Interviewer: The target is an HTH marR-type domain-containing protein from Alphaproteobacteria.

Target sequence: MSTSEKHTIILDDFIPYRLAILAKAVGTSLSKTYESQVGITNQQWRTLFSIARKANCSASYVVTHAALDKVQVSRALTGLIDIGLVVRKYDNLDRRNSVLNLTVEGWKTYREIALKAEKFEKKLLESLNQEETQFLNIIVNKLMIRTQELEILAKK

Starting minibinder: SKSELFSREKLEKYLKNRKELQERLRREFPDDPIAQGFANIAGILTDEEFKKEYEAFIDYVEEIEQ

The two are predicted to dock like this:
């Protein structure tokens, strides 16, 4: 038993690593359905999607719901505004407060990508039966909640 | 037709009465996120932004009526 092997997690069996690899593989595959045809990046799409979910939303809402950091959101927003998919309005009294909305072209782009994403998801999940799909949703929800709980416990 | 309700000739009318545009968008396209999205921002746009958005919207209407 080598010293490195004795203390090494076997990555093929380590669930956190497998989830990370799966998420990357799925995300890359999904991105290929729209990137060349629509001309926006994955970070721009996630930003656009977040804004589509909530009218008059803040950049902070996008940071939370797109799973992007503040620098990534700022860059994505700048790009989306420059190509005319997002409109930003600032609070007159405090420029740190702004609201984000999709333009007409932003909504058209959202709809185009959403249709491609729905087709991709359907094909992806074809390898699962109905029961497996239901359990997948339950398991993902439980692990998300548990991860948040563990973060809270670690702060105590 | 919806192309007649939302034509290039009506740009200046709606620019001066954005509430009328918003009401027509909500009535004529109750389940269309593109139209509802435009209705939601029409009141907060500058005149130049509004003109750009209106032209994009009439192109959209022409596309769906083809």
């Amino acid at each position: 038993m080598s010293t490195s092997e004795k203390h090494t997690i076997i990555l093929d069996d380590f669930i956190p690593y497998r989830l990370a690899i799966l998420a990357k593989a799925v995300g890359t595959s999904l991105s290929k359905t729209y990137e060349s045809q629509v001309g926006i990046t994955n970070q721009q799409w996630r930003t656009l999607f977040s804004i589509a979910r909530k009218a008059n939303c803040s950049a902070s809402y996008v940071v939370t719901h797109a799973a992007l950091d503040k620098v990534q959101v700022s860059r994505a927003l700048t790009g989306l505004i420059d190509i005319g998919l997002v409109v930003r309005k600032y609070d007159n009294l405090d420029r740190r407060n702004s609201v984000l909305n999709l333009t007409v072209e932003g909504w058209k782009t959202y709809r185009e990508i959403a249709l491609k994403a729905e087709k991709f998801e359907k094909k992806l999940l074809e390898s699962l039966n109905q029961e497996e799909t239901q359990f997948l949703n339950i398991i993902v929800n439980k692990l998300m909640i548990r991860t948040q709980e563990l973060e809270i416990l670690a702060k105590k | 037709s919806k192309s007649e309700l939302f034509s290039r000739e009506k740009l200046e009318k709606y620019l001066k009465n954005r509430k009328e545009l918003q009401e027509r968008l909500r009535r004529e396209f109750p389940d269309d996120p593109i139209a509802q999205g435009f209705a939601n921002i029409a009141g907060i746009l500058t005149d130049e932004e509004f003109k750009k958005e209106y032209e994009a919207f009439i192109d959209y209407v022409e596309e769906i009526e083809q």

Designer: All structures and binding effects discussed here are computed, not measured.

Interviewer: What happens with p.Tyr60Ala, in the binder's helix 4?

Designer: It is expected to hurt. Tyr60 packs against the target's Lys108 and hydrogen-bonds to its Arg111, whereas alanine only grazes Lys108. A large side chain is probably needed to reach this part of the target helix. The starting design remains the baseline.

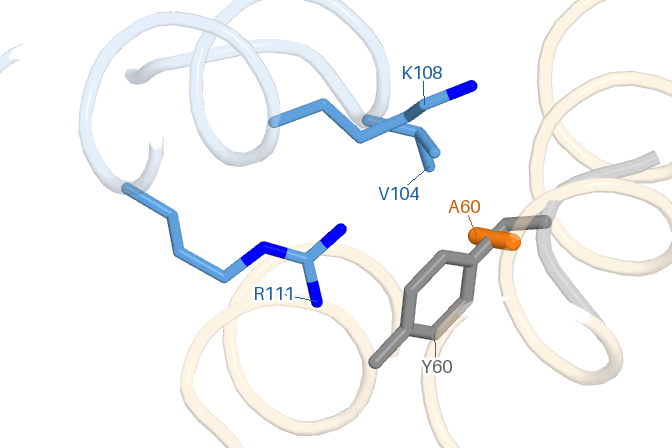
Close-up of p.Tyr60Ala, with the old side chain in gray, the new one in orange and the target's Val104, Lys108 and Arg111 in blue. Only one of the repeated predictions is pictured each time, with dashes for its possible hydrogen bonds; the text counts only contacts that most of the models share.

Interviewer: And p.Ile34Val, in helix 3?

Designer: This variant is predicted to bind more tightly and becomes the baseline. Isoleucine lies against the target's Trp107, Lys108 and Arg111. Valine, a carbon smaller, keeps Trp107 and Lys108 but gives up Arg111. The contacts alone don't explain the gain, though a more compact hydrophobic group may sit more comfortably here.

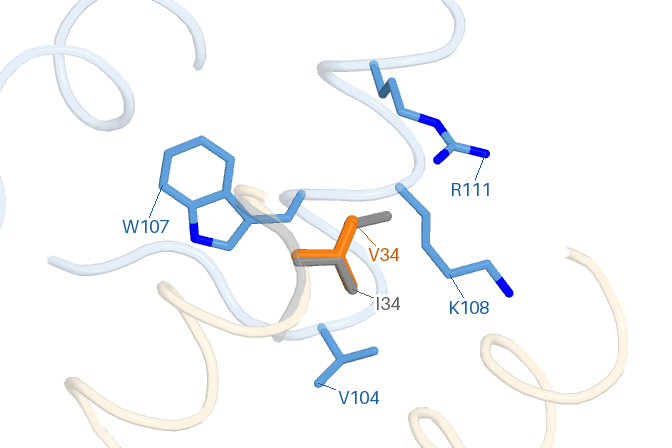
The p.Ile34Val mutation beside target residues Val104, Trp107, Lys108 and Arg111.

Interviewer: What about p.Val34Ala at the same position?

Designer: Weaker binding is predicted, so Val34 stays. Alanine still touches the target's Trp107 but no longer reaches Lys108. Lysine has a long hydrocarbon stem that offers a packing surface, and valine seems just large enough to cover it together with the tryptophan ring.

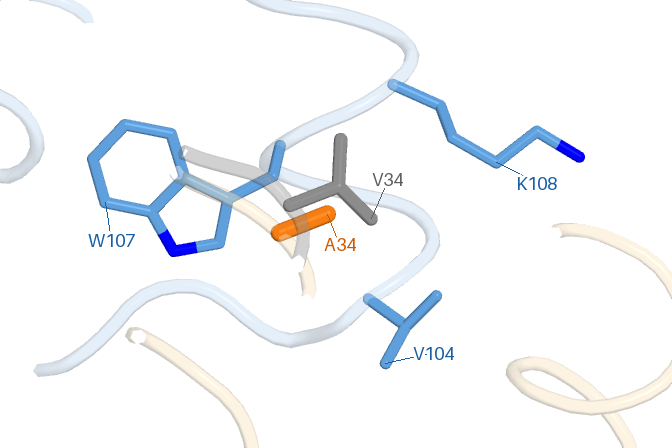
The p.Val34Ala mutation with the target's Val104, Trp107 and Lys108.

Interviewer: How does p.Ile44Met fare, further along helix 3?

Designer: It is expected to help, and Met44 joins Val34 in the baseline. Both the old and new side chains pack against Lys89, on a target strand, so no new partner accounts for the change. Methionine is unbranched and flexible, which may let it follow the lysine's stem more closely.

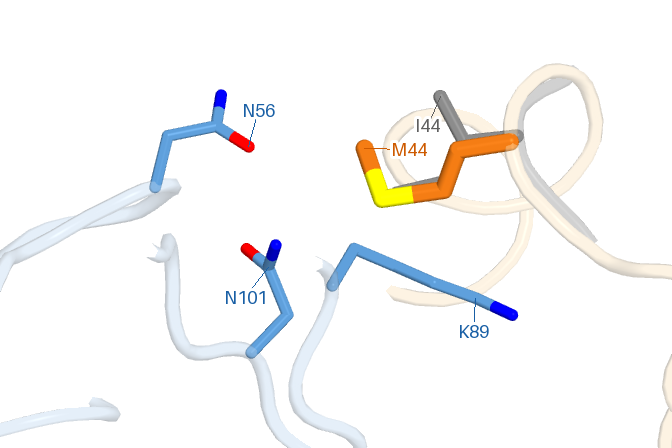
Position 44 in p.Ile44Met, shown with the target's Asn56, Lys89 and Asn101.

Interviewer: Suppose p.Val34Met is combined with p.Glu53Ala.

Designer: The pair is predicted to bind much more weakly, and the baseline stands. There, Val34 rests on the target's Trp107 and Lys108, while Glu53 in helix 4 packs against Thr103 and hydrogen-bonds to the backbone of Val104. The variant has no reliable bound arrangement. Alanine's side chain cannot make that bond, and methionine may crowd position 34, but their effects can't be separated.

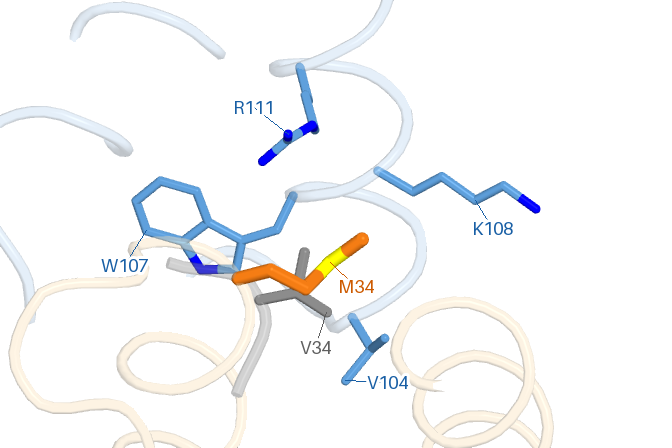
The p.Val34Met mutation near target residues Val104, Trp107, Lys108 and Arg111.

Interviewer: What does p.Pro33Asp do in helix 3?

Designer: Predicted binding is about the same, so the baseline keeps proline. Aspartate preserves the packing against the target's Trp107 and adds a salt bridge to Arg111. An exposed charge pair often gains little over contact with water, which could be why the addition makes no real difference.

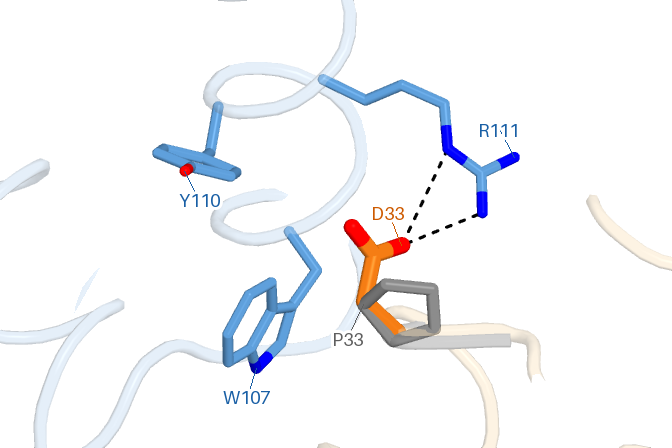
Close-up of p.Pro33Asp with the target's Trp107, Tyr110 and Arg111.

Interviewer: Back at position 44, what about p.Met44Tyr?

Designer: That is expected to hurt badly, and Met44 is retained. Tyrosine keeps methionine's contact with the target's Lys89, adds packing on Val87 and hydrogen-bonds to Asn101. Elsewhere, however, the binder's Val34 loses its contact with the target's Lys108. I infer that the rigid ring shifts how the binder sits, at a cost that outweighs the local additions.

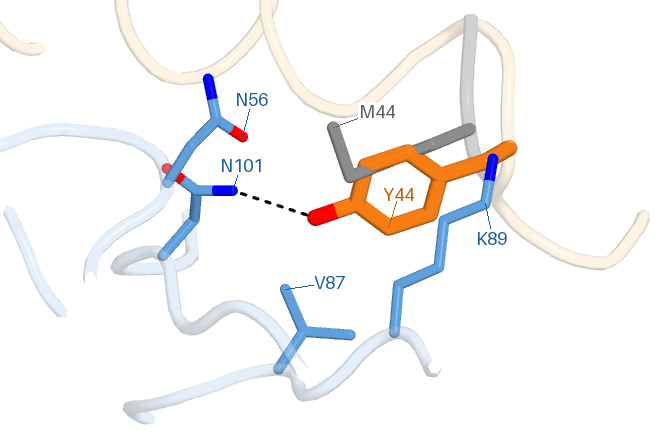
The p.Met44Tyr mutation among target residues Asn56, Val87, Lys89 and Asn101.

Interviewer: And p.Glu49Trp, in helix 4?

Designer: Far weaker binding is predicted, leaving the baseline unchanged. Glu49 forms a salt bridge with the target's Lys89, the same lysine that Met44 lies against. With tryptophan, the binder's placement becomes uncertain. Losing the negative charge and adding a bulky ring could both contribute.

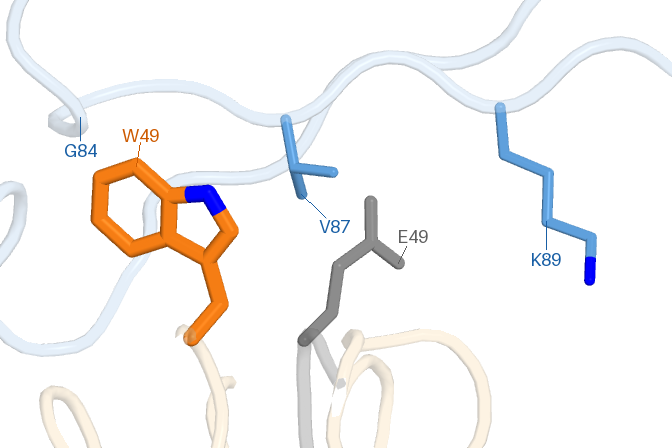
Position 49 in p.Glu49Trp, with the target's Gly84, Val87 and Lys89.

Interviewer: What is the outcome for p.Ala56Arg, also in helix 4?

Designer: It is expected to hurt and isn't carried forward. Alanine packs against the target's Val104, and arginine touches both Val104 and Glu105. Despite the opposite charges, no salt bridge appears. A long, charged side chain may be awkward to accommodate this close to the target helix.

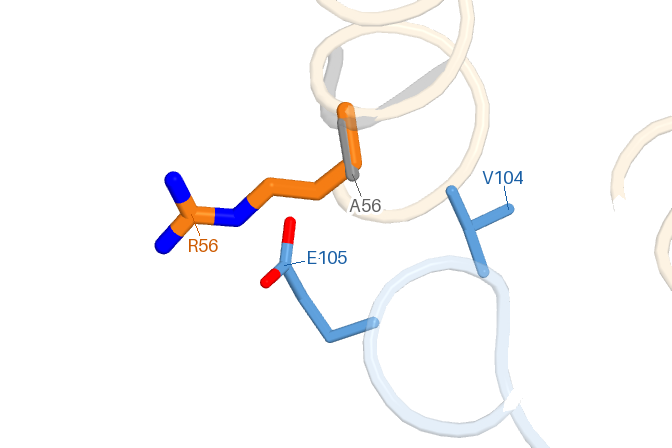
The p.Ala56Arg mutation next to the target's Val104 and Glu105.

Interviewer: How about p.Pro33Trp?

Designer: This variant is predicted to bind much more weakly, so Pro33 stays. Tryptophan extends the packing from the target's Trp107 to Tyr110, but the binder's Tyr60 loses its hydrogen bond to the target's Arg111. Since aspartate is tolerated at position 33, the trouble is more likely bulk disturbing the surrounding fit than the removal of proline.

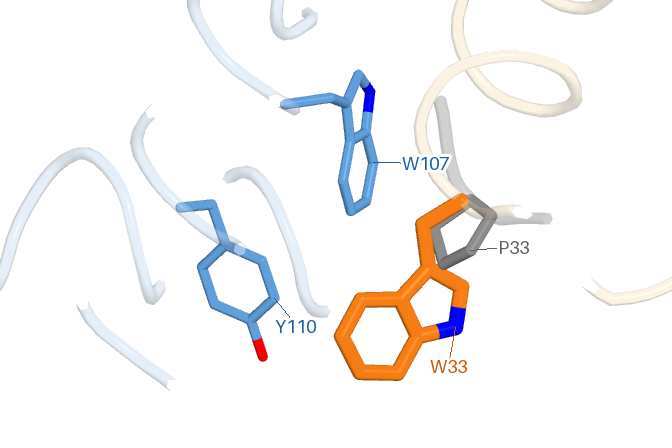
Close-up of p.Pro33Trp with target residues Trp107 and Tyr110.

Interviewer: What if p.Leu45Ile accompanies p.Ala56Arg?

Designer: Together they are expected to hurt greatly, and neither is kept. In the baseline, Leu45 sits in the loop between helices 3 and 4 and only brushes the target's Val87 and Lys89, while Ala56 rests on Val104. The variant yields no dependable pose. Arginine alone is already unfavorable; the larger setback suggests that isoleucine adds to it, at least in this combination.

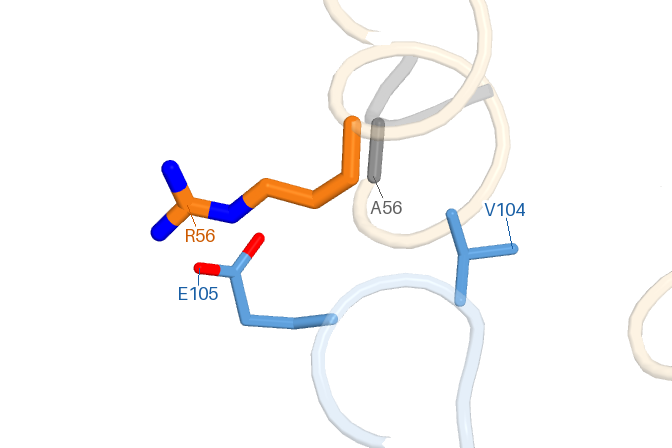
The p.Ala56Arg mutation of this pair, shown with the target's Val104 and Glu105.

Interviewer: And p.Leu45Lys by itself?

Designer: Binding is predicted to be far weaker, and the baseline keeps leucine. Its faint contacts with the target's Val87 and Lys89 hardly explain so large an effect, and the variant can't be placed with confidence. Leucine may support the binder's own loop, or the new positive charge may be unwelcome near Lys89.

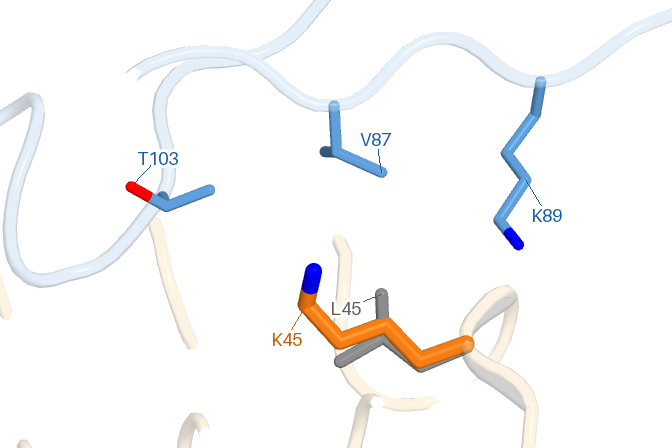
The p.Leu45Lys variant laid onto the earlier design's pose, with the target's Val87, Lys89 and Thr103.

Interviewer: What comes of p.Phe57Tyr, in helix 4?

Designer: It is expected to hurt, so Phe57 remains. Either ring packs against the target's Val104, and the contacts show no clear cause. Tyrosine's hydroxyl finds no hydrogen-bond partner on the target, and may be a burden in a hydrophobic spot.

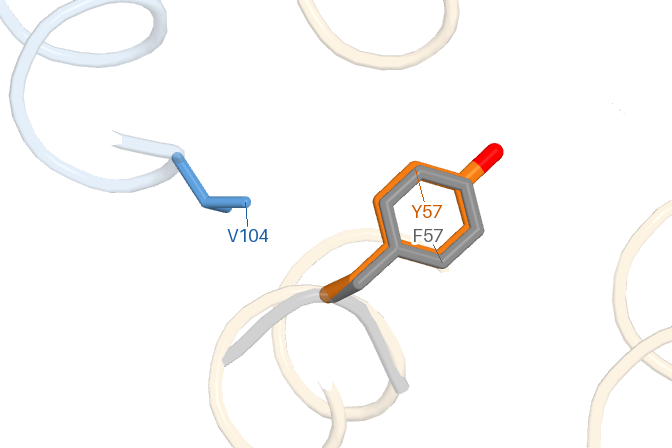
The p.Phe57Tyr mutation against the target's Val104.

Interviewer: What about p.Glu53Thr?

Designer: The prediction is much weaker binding, and the baseline holds. Glutamate packs on the target's Thr103 and hydrogen-bonds to the Val104 backbone, but with threonine no trustworthy pose emerges. Although polar, threonine may be too short to make that bond, and its branching next to the backbone is a poor match for a helix.

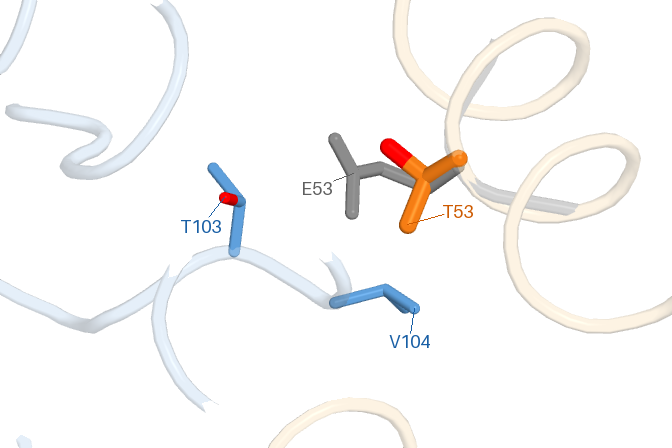
The p.Glu53Thr variant overlaid on the earlier design's pose, beside the target's Thr103 and Val104.

Interviewer: How does p.Glu49Asp turn out?

Designer: It is expected to hurt severely, so Glu49 is kept. Aspartate has the same charge on a side chain one carbon shorter, yet the modelled complex becomes too uncertain to read contacts from. Charge alone is apparently not enough: the salt bridge to the target's Lys89 probably needs glutamate's reach.

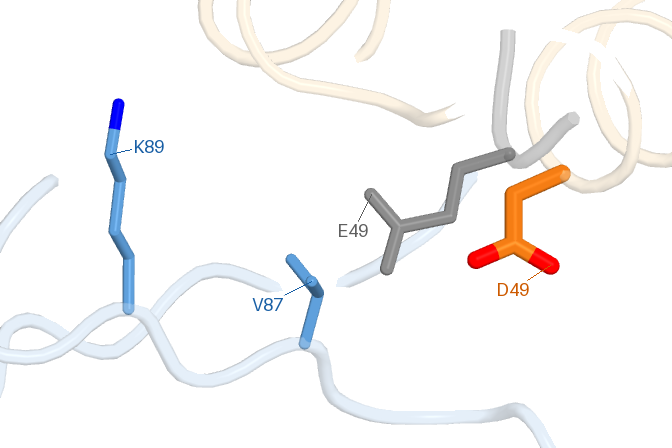
Close-up of p.Glu49Asp with the target's Val87 and Lys89.

Interviewer: What happens when p.Glu53Asn is paired with p.Ala56Ser?

Designer: This variant is predicted to bind more tightly, and both mutations enter the baseline. Asn53 keeps the hydrogen bond to the target's Val104 backbone and packs on Val104 in place of Thr103. Ser56 retains alanine's Val104 contact, adds packing on Glu105 and hydrogen-bonds to Glu105 and Lys108, with a backbone hydrogen bond to Lys108 as well.

Elsewhere, the binder's Leu45 now packs on the target's Val87, while Tyr60 loses its hydrogen bond to Arg111 and Glu63 its salt bridge to Lys108. Compact polar side chains may let helix 4 settle closer to the start of the target helix, but neither mutation can be credited alone.

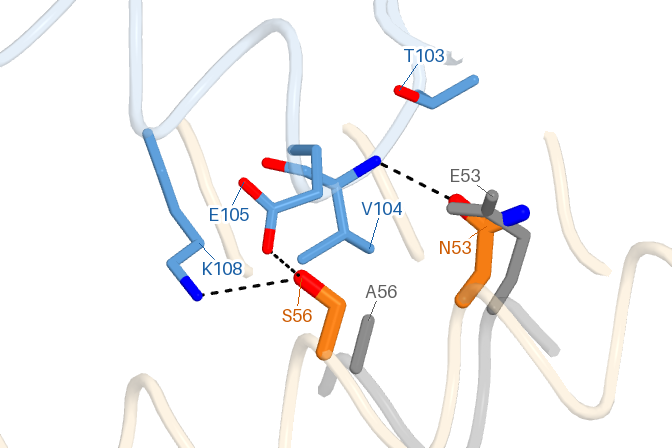
The p.Glu53Asn and p.Ala56Ser mutations with target residues Thr103, Val104, Glu105 and Lys108.

Interviewer: And p.Glu49Pro together with p.Asn53Met?

Designer: Much weaker binding is predicted, and neither mutation is adopted. No convincing bound arrangement is found. Proline cannot replace Glu49's salt bridge to the target's Lys89 and may distort helix 4, while methionine lacks the amide that suits Asn53 to bonding with the Val104 backbone. Either change, or both, could be responsible.

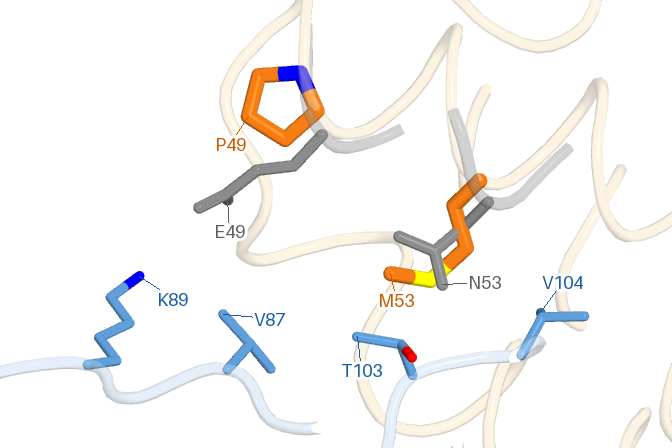
The p.Glu49Pro and p.Asn53Met mutations with the target's Val87, Lys89, Thr103 and Val104.

Interviewer: Which design comes out best overall?

Designer: The one carrying p.Ile34Val, p.Ile44Met, p.Glu53Asn and p.Ala56Ser. It is predicted to bind far more tightly than the starting design, and its interface is modelled with confidence.

Final sequence: SKSELFSREKLEKYLKNRKELQERLRREFPDDPVAQGFANIAGMLTDEEFKKNYESFIDYVEEIEQ

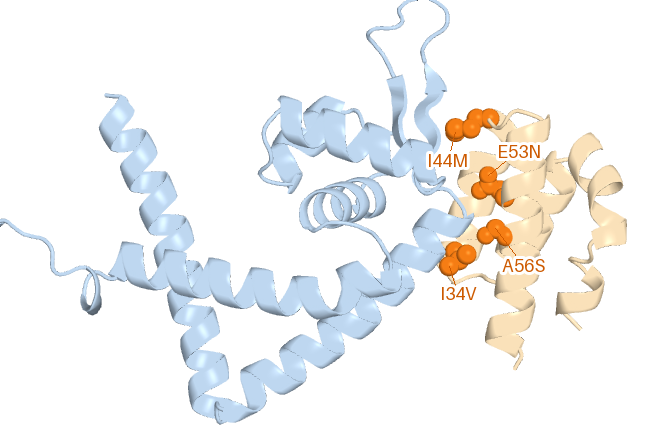
The whole final complex, with the target in pale blue, the binder in pale orange and the side chains that differ from the start as orange spheres.

Interviewer: So what does this target want from a binder?

Designer: The predictions favor a close fit to the target helix running through Val104 to Arg111, and to the neighboring strands. On the helix, the binder's Pro33 and Val34 cover Trp107, with Val34 also reaching Lys108. Position 34 does best with a compact hydrophobic group larger than alanine, while position 33 also accepts aspartate. The nonpolar rings of Phe38 and Phe57 pack on the target's Val104, and the large Tyr60 spans Lys108 and Arg111. Asn53 and Ser56 are favored as a compact polar pair, bonding to the Val104 backbone and to Glu105 and Lys108.

On the strands, the predictions favor flexible Met44 and full-length, acidic Glu49 at the target's Lys89, with Leu45 against Val87. The binder's Ile41 packs on Asn101, though neither it nor Phe38 is varied here.

They disfavor bulky rings at binder positions 33, 44 and 49, alanine at 34 or 60, lysine at 45, aspartate at 49, threonine at 53, arginine at 56 and tyrosine at 57. Extra contacts from an oversized side chain are not expected to make up for a disturbed fit.